# Editing a minibinder against NifZ

The target is nitrogen fixation protein NifZ from Rhodospirillales: MSEDDEVEVYDDPIYNYGDKVVSTKNIRNDGTYPGAEIGEILVRKGDVGYVNSIGTFLQRYYIYGVDFYQTGRLVGMRKRELKTMEEQDMKITIRKSVAGDWEAYIAKKDLEAKIVAMENPGCWGGVITLDNGWRFQMPEMAADTRLPLTVEARKLAEEAEDA

The starting binder is: NYTFEHVLNAESPKNAIGRFKAYLDILAEKMGVSDRKARRFWRERKKRFKGKTLEELFKIFKEITKEFLKKFQ

Predicted complex (target, then binder):
Amino acid sequence: MSEDDEVEVYDDPIYNYGDKVVSTKNIRNDGTYPGAEIGEILVRKGDVGYVNSIGTFLQRYYIYGVDFYQTGRLVGMRKRELKTMEEQDMKITIRKSVAGDWEAYIAKKDLEAKIVAMENPGCWGGVITLDNGWRFQMPEMAADTRLPLTVEARKLAEEAEDA
Amino acid sequence: NYTFEHVLNAESPKNAIGRFKAYLDILAEKMGVSDRKARRFWRERKKRFKGKTLEELFKIFKEITKEFLKKFQ
């Protein structure tokens, strides 16, 4: 019956102390946050903070105490209410389609994308850009490396362009 | 508010290291140090934290902060 219940605490936390994170949701005070009204928005979608504490709830779920340093609020968050803003190593599968287009697949996200830019002609050792705007630093590989191939690459943070 | 005093109030080595990482990130932002340079600086120095007590960590954090300021000011 409840087979899809996740017991997060059986695995390591996906966010760690000091990680820069962004809220994916508005979070309202349910009455437990002192100094704010019930129903007041404590955290807005897009607010940025740092993981200050990692607790548990019901011995099943992690509760990330995130310090939203611009408002000064420390708010307990669930993993799905956050996304990381840290650079992360991710497994990416590189392939060529039948038509010869360069493609990427990220199994962990179930994401297929076209590679729309490459610093190096063979994609290895340089930065690639996906059609969703994601950028990856690719590992060095031999020029004759056979595709498809899954490698570990570093997903880069987005750059500010107006400077 | 991430100050060095906040770092010193951490109750465990892992928490202290995380607070210090956040402290440096915010300091780098205020000083206009690029994310790439700040991340590299952190990666090069975080090995120094392995196996340290809180008191030892606080000394290391002070040293790293001085190194950071000297490198980027």

Every structure and outcome here is computed, and none is measured.

## Round 1

Is the N15I/K21Y variant predicted to bind more tightly than the parent (the best design so far, here the starting binder)?

Result: No; predicted binding is far weaker. On binder helix 2, N15 hydrogen-bonds to the backbone of target N52, while K21 bonds to the backbone of target G18 and forms a salt bridge with target E86. Both replacements lose these links, and the binder shifts. Y21 rests against target G18 and Y50, apparently too little compensation.

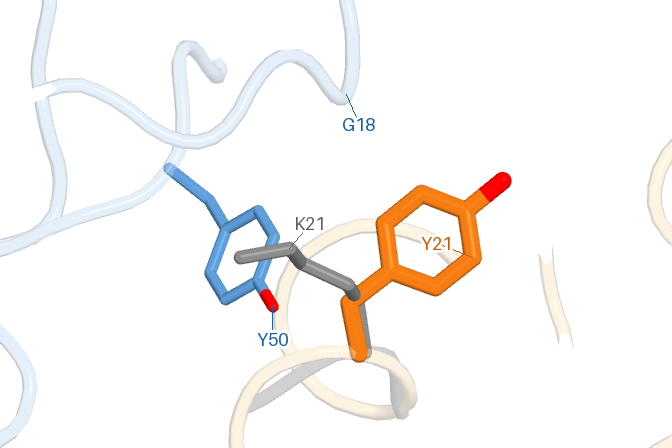
K21Y near target G18 and Y50, with the old binder overlaid on the new pose, the old side chain gray, the new one orange and target residues blue. Each close-up shows one of several predicted models, with close polar atoms joined by dashes; only those that persist from model to model count as bonds in the text.

## Round 2

How would you characterise the predicted impact of K21E and I26V on the bound state?

Result: It is strongly destabilised in the prediction. The variant cannot be placed reliably, so any explanation rests on the parent. Glutamate at binder position 21 may repel target E86, and valine may fall short of target Y50 and Y69, which binder I26 reaches from helix 2.

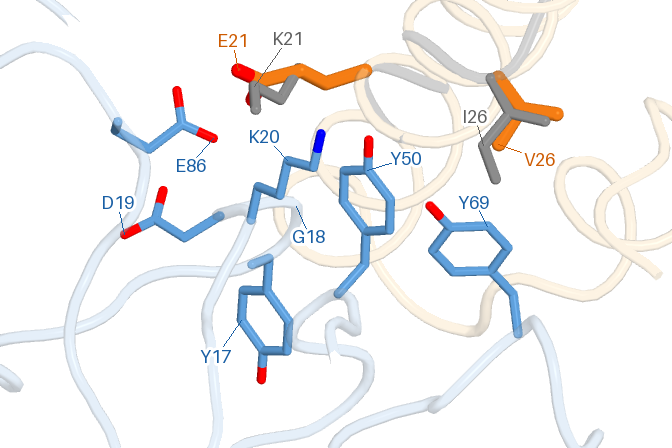
K21E and I26V overlaid on the parent's pose, near target G18, Y50, Y69 and E86.

## Round 3

Evaluate Y2F with R39K: better binder, worse binder, or equivalent?

Result: A much worse predicted binder. On binder helix 1, F2 still lies against target Y50 and D67, but loses the tyrosine's hydrogen bond to target N52. On helix 3, K39 gives up the arginine's bond to the backbone of target M85 and its contact with target E87. Either loss could contribute.

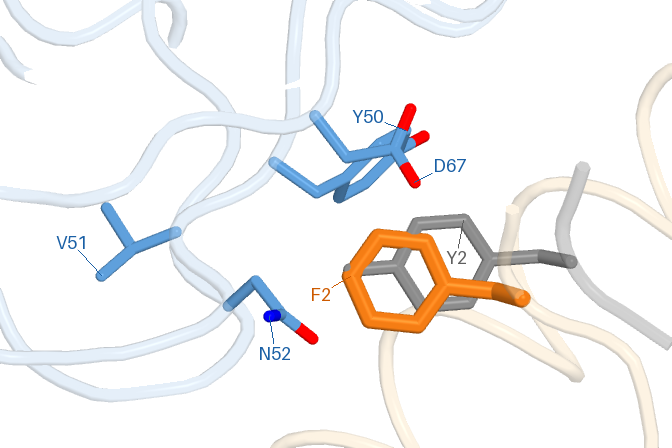
Y2F beside target Y50, N52 and D67.

## Round 4

True or false: I26M with R43K weakens predicted binding.

Result: True, it is predicted to become far weaker. Binder M26 touches the same target tyrosines as I26, Y50 and Y69. On binder helix 3, K43 gains a salt bridge with target D89, but R39 loses its bond to target M85 and sits near the positive target R154. That repulsion, or the cost of ordering a flexible methionine, may outweigh the gain.

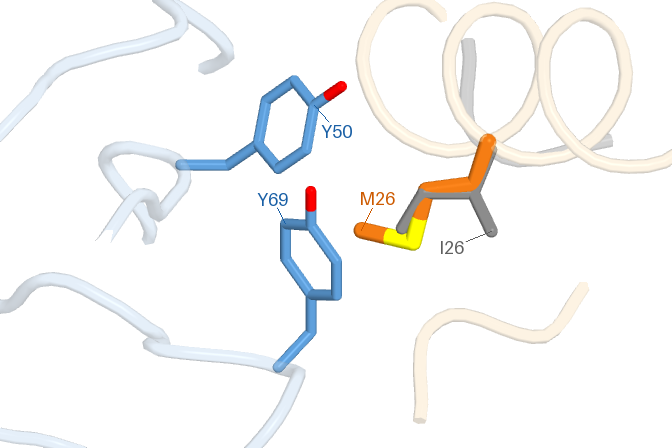
I26M beside target Y50 and Y69.

## Round 5

Relative to the parent, is the N15Q/R19L variant expected to be a tighter or a looser binder?

Result: Tighter, by prediction, and both edits pass into the new parent. Binder Q15 keeps the contact with target Y17 and the hydrogen bond to the backbone of target N52. One helical turn along, L19 settles against N52, which R19 only grazed. This added packing may explain the gain, despite binder Y2 losing its bond to N52, but neither edit is tested alone.

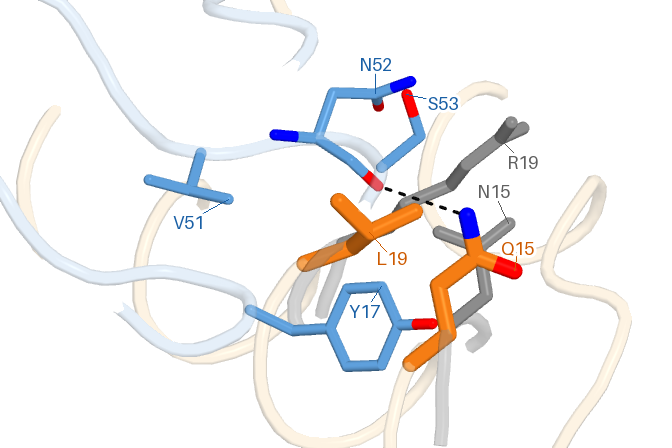
N15Q and R19L beside target Y17, V51, N52 and S53.

## Round 6

Where does the G18M/R39N variant land relative to the parent?

Result: Far below it in predicted binding, with no dependable bound arrangement. Binder G18, on helix 2, just brushes target Y17 and G18, so a methionine there may have no room. Asparagine also lacks the charge behind the salt bridges that this parent's R39 makes with target E87 and E159.

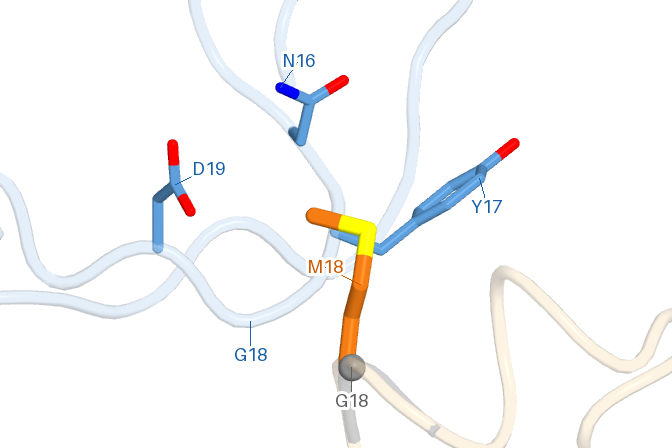
Binder G18M overlaid on the parent's pose, near target N16, Y17, G18 and D19.

## Round 7

Is the G18F/R39K variant predicted to bind more tightly than the parent?

Result: No; computed binding is much weaker, and the binder's placement is again uncertain. Binder position 39 stays positive this time, which points toward crowding by the ring at position 18. However, R39K also appears in the losing variant of round 3, so it may share the blame.

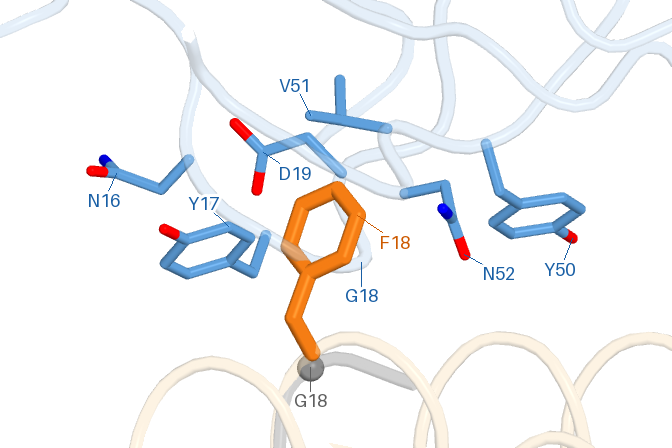
Binder G18F overlaid on the parent's pose, near target Y17, G18, Y50 and N52.

## Round 8

How would you characterise the impact of N1Q and G18S on the modelled bound state?

Result: The modelled complex is greatly destabilised, with no trustworthy pose. Binder N1, at the chain's tip, has no lasting target contact, making G18S the likelier cause. Even serine may be too large where glycine lets the helix approach the target closely.

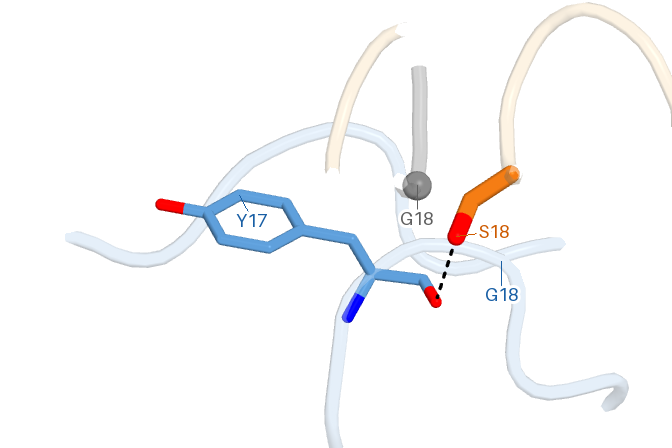
Binder G18S beside target Y17 and G18.

## Round 9

Evaluate N1Q with D25T: better binder, worse binder, or equivalent?

Result: A far worse binder, as predicted from its structure. Binder position 1 remains out of contact. On helix 2, T25 removes a negative charge near target E86 and still touches target Y50, but loses the aspartate's hydrogen bond to that tyrosine. Binder K21 also loses its bond to target G18. These losses may cost more than relieving the repulsion returns.

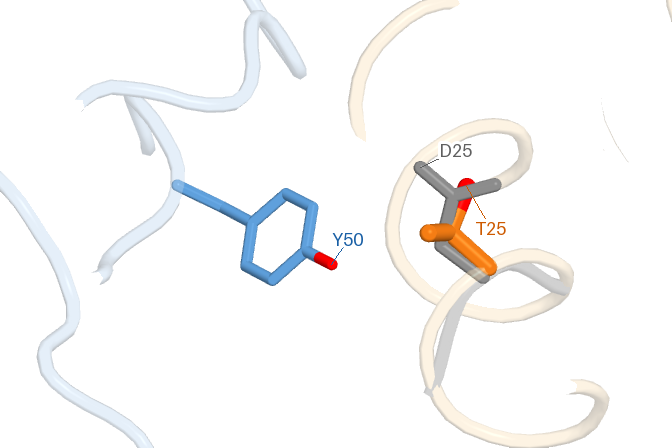
D25T beside target Y50.

## Round 10

True or false: Q15T with L19Y makes the design a weaker predicted binder.

Result: True, predicted binding weakens. Binder T15 still touches target Y17 but no longer bonds to the backbone of target N52. Binder Y19 makes such a bond instead, and binder Y2 regains its own link to N52. These may soften the loss, though they do not appear to replace the glutamine and leucine pairing.

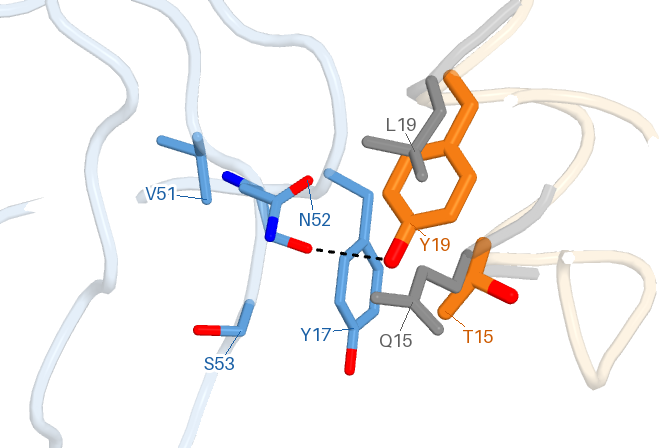
Q15T and L19Y beside target Y17, V51, N52 and S53.

## Round 11

Relative to the parent, is the Q15L/R39M variant expected to bind more tightly or more loosely?

Result: Much more loosely, in the model. Binder L15 keeps contact with target Y17, but its side chain cannot hydrogen-bond to target N52. Binder M39 loses the salt bridges with target E87 and E159 and finds no stable partner. Both edits remove polar links, a plausible reason for the drop.

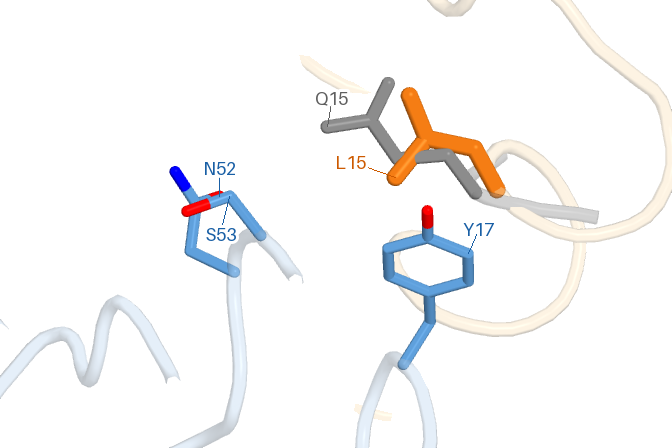
Q15L beside target Y17, N52 and S53.

## Round 12

Where does the A22Y/D35R variant land relative to the parent?

Result: Far below it in computed binding. On binder helix 2, Y22 keeps the alanine's contact with target Y50 and adds a hydrogen bond to target D67. On helix 3, R35 pairs with target E86 but presses against the positive target K20. The binder shifts, and its I26 leaves target Y50 and Y69, perhaps levered away by the bulky Y22.

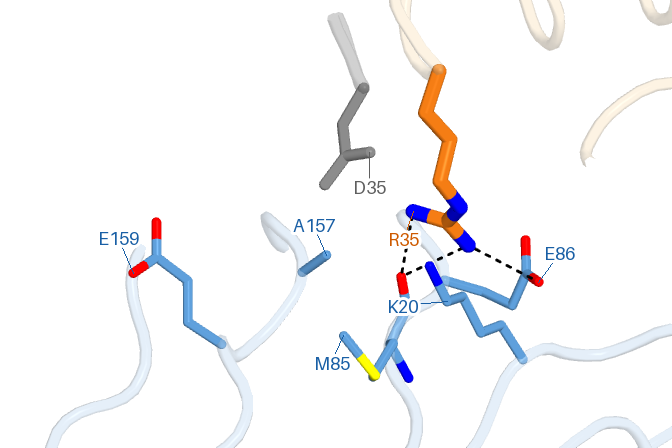
D35R near target K20, E86 and E159.

## Round 13

Is the K21Y/A22G variant predicted to bind more tightly than the parent?

Result: No; expected binding is far weaker, and no reliable pose emerges. Tyrosine cannot reproduce the salt bridge from binder K21 to target E86. Glycine removes the methyl group that binder A22 sets against target Y50, and may also loosen helix 2.

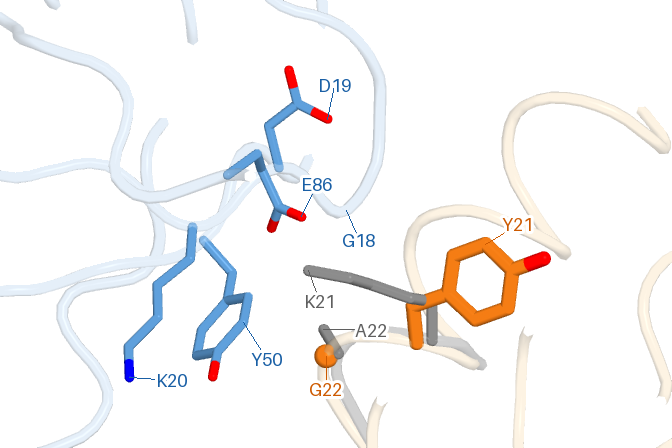
K21Y and A22G overlaid on the parent's pose, near target G18, Y50 and E86.

## Round 14

How would you characterise the predicted impact of D25R and I64L on the bound state?

Result: It is predicted to be stabilised, and both edits join the parent. Binder R25 stays against target Y50 and replaces the aspartate's repulsion of target E86 with a salt bridge. The pose shifts: binder K21 releases target G18 and E86, and binder R43 releases target E87. Position 64, on binder helix 4, has no lasting target contact before or after, so the charge reversal is the likelier, though unproven, cause.

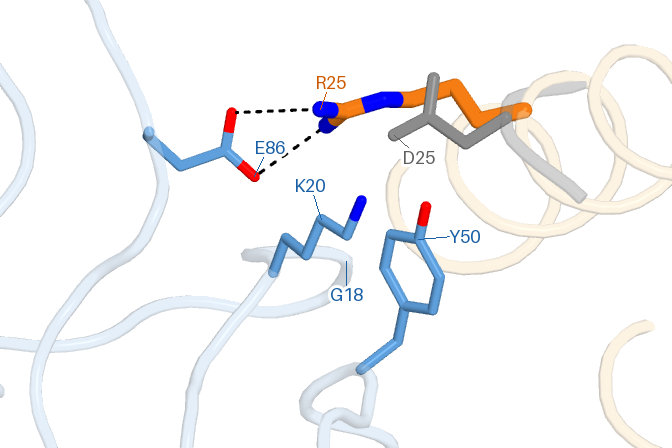
D25R near target G18, K20, Y50 and E86.

## Round 15

Evaluate Y2W with R25K: better binder, worse binder, or equivalent?

Result: A much worse predicted binder. Binder Y2 has no stable contact in this parent, whereas W2 lies against target Y50 and D67. Binder K25 keeps the salt bridge with target E86 and bonds to the backbone of target G18, but leaves Y50. The binder moves, and its I26 and E29 lose their packing against target Y69. Contact with these tyrosines may matter more than the additions.

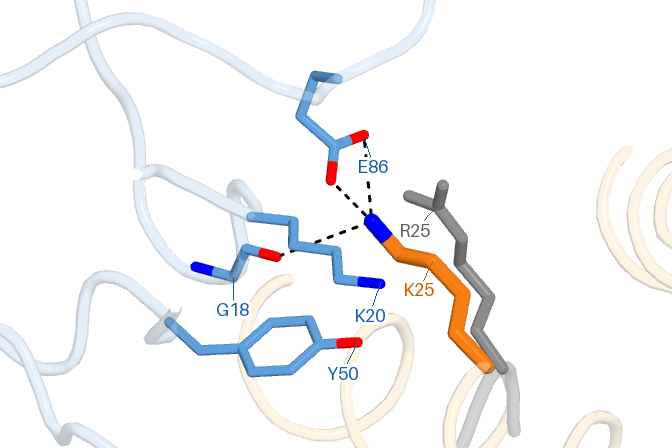
R25K near target G18, Y50 and E86, with the old binder overlaid on the new pose.

## Round 16

True or false: Y2H with L19I weakens predicted binding.

Result: False; predicted binding barely shifts, and the parent stays. Binder I19 rests against target N52 as leucine does. Binder H2 and T3 gain hydrogen bonds to target D67 while binder H6 loses its own, which looks like an even exchange within helix 1.

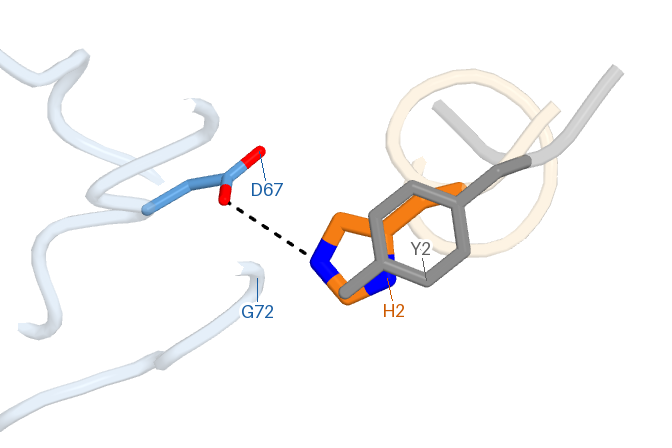
Y2H near target D67 and G72.

## Round 17

Relative to the parent, is the H6T/T65I variant expected to be a tighter or a looser binder?

Result: Neither; predicted affinity roughly matches the parent's, and the edits are not kept. Binder T6 only grazes target N52 and D67, losing the histidine's hydrogen bond to D67. Position 65, on binder helix 4, stays out of contact. The bond seems dispensable, unless T65I compensates indirectly.

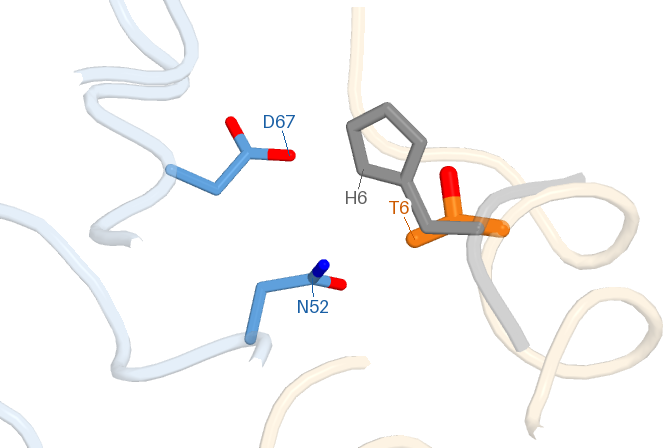
H6T near target N52 and D67.

## What NifZ wants from a binder

The best design comes from round 14 and carries N15Q, R19L, D25R and I64L. Its interface is modelled with confidence, and it is predicted to bind far better than the starting binder.

Its sequence is: NYTFEHVLNAESPKQAIGLFKAYLRILAEKMGVSDRKARRFWRERKKRFKGKTLEELFKIFKELTKEFLKKFQ

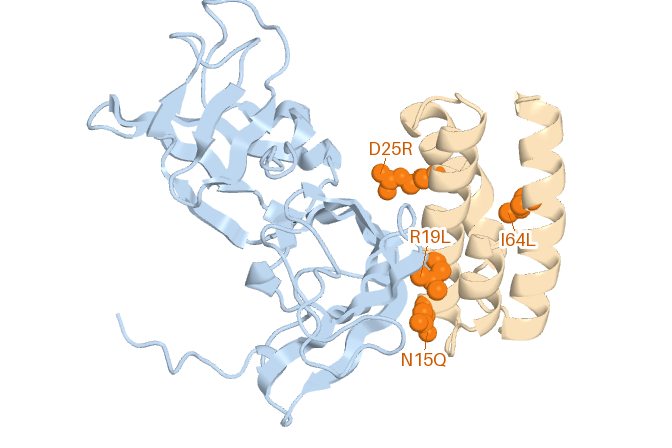
The final complex, with the target pale blue, the binder pale orange and side chains that differ from the start as orange spheres.

Because edits come in pairs, preferences at single positions are inferences. The predictions favor an interface carried by binder helix 2. At one end, binder K14 and Q15 lie against target Y17, with an amide at position 15 bonding to the backbone of target N52. A branched hydrophobic residue at binder position 19, leucine or isoleucine, covers N52.

Further along, they favor binder A22, R25 and I26 around target Y50, with the arginine also pairing with target E86, and binder I26 and E29 against target Y69. The contacts from binder helix 1 to target D67 appear more adaptable.

The predictions argue against replacing glycine at binder position 18, swapping alanine at 22 for tyrosine or glycine, or dropping the amide at 15. Every variant altering binder K21, I26 or R39 also fares poorly, although K21 and R39 are not among the final design's main contacts. Above all, they disfavor new contacts gained at the expense of packing against target Y50 and Y69.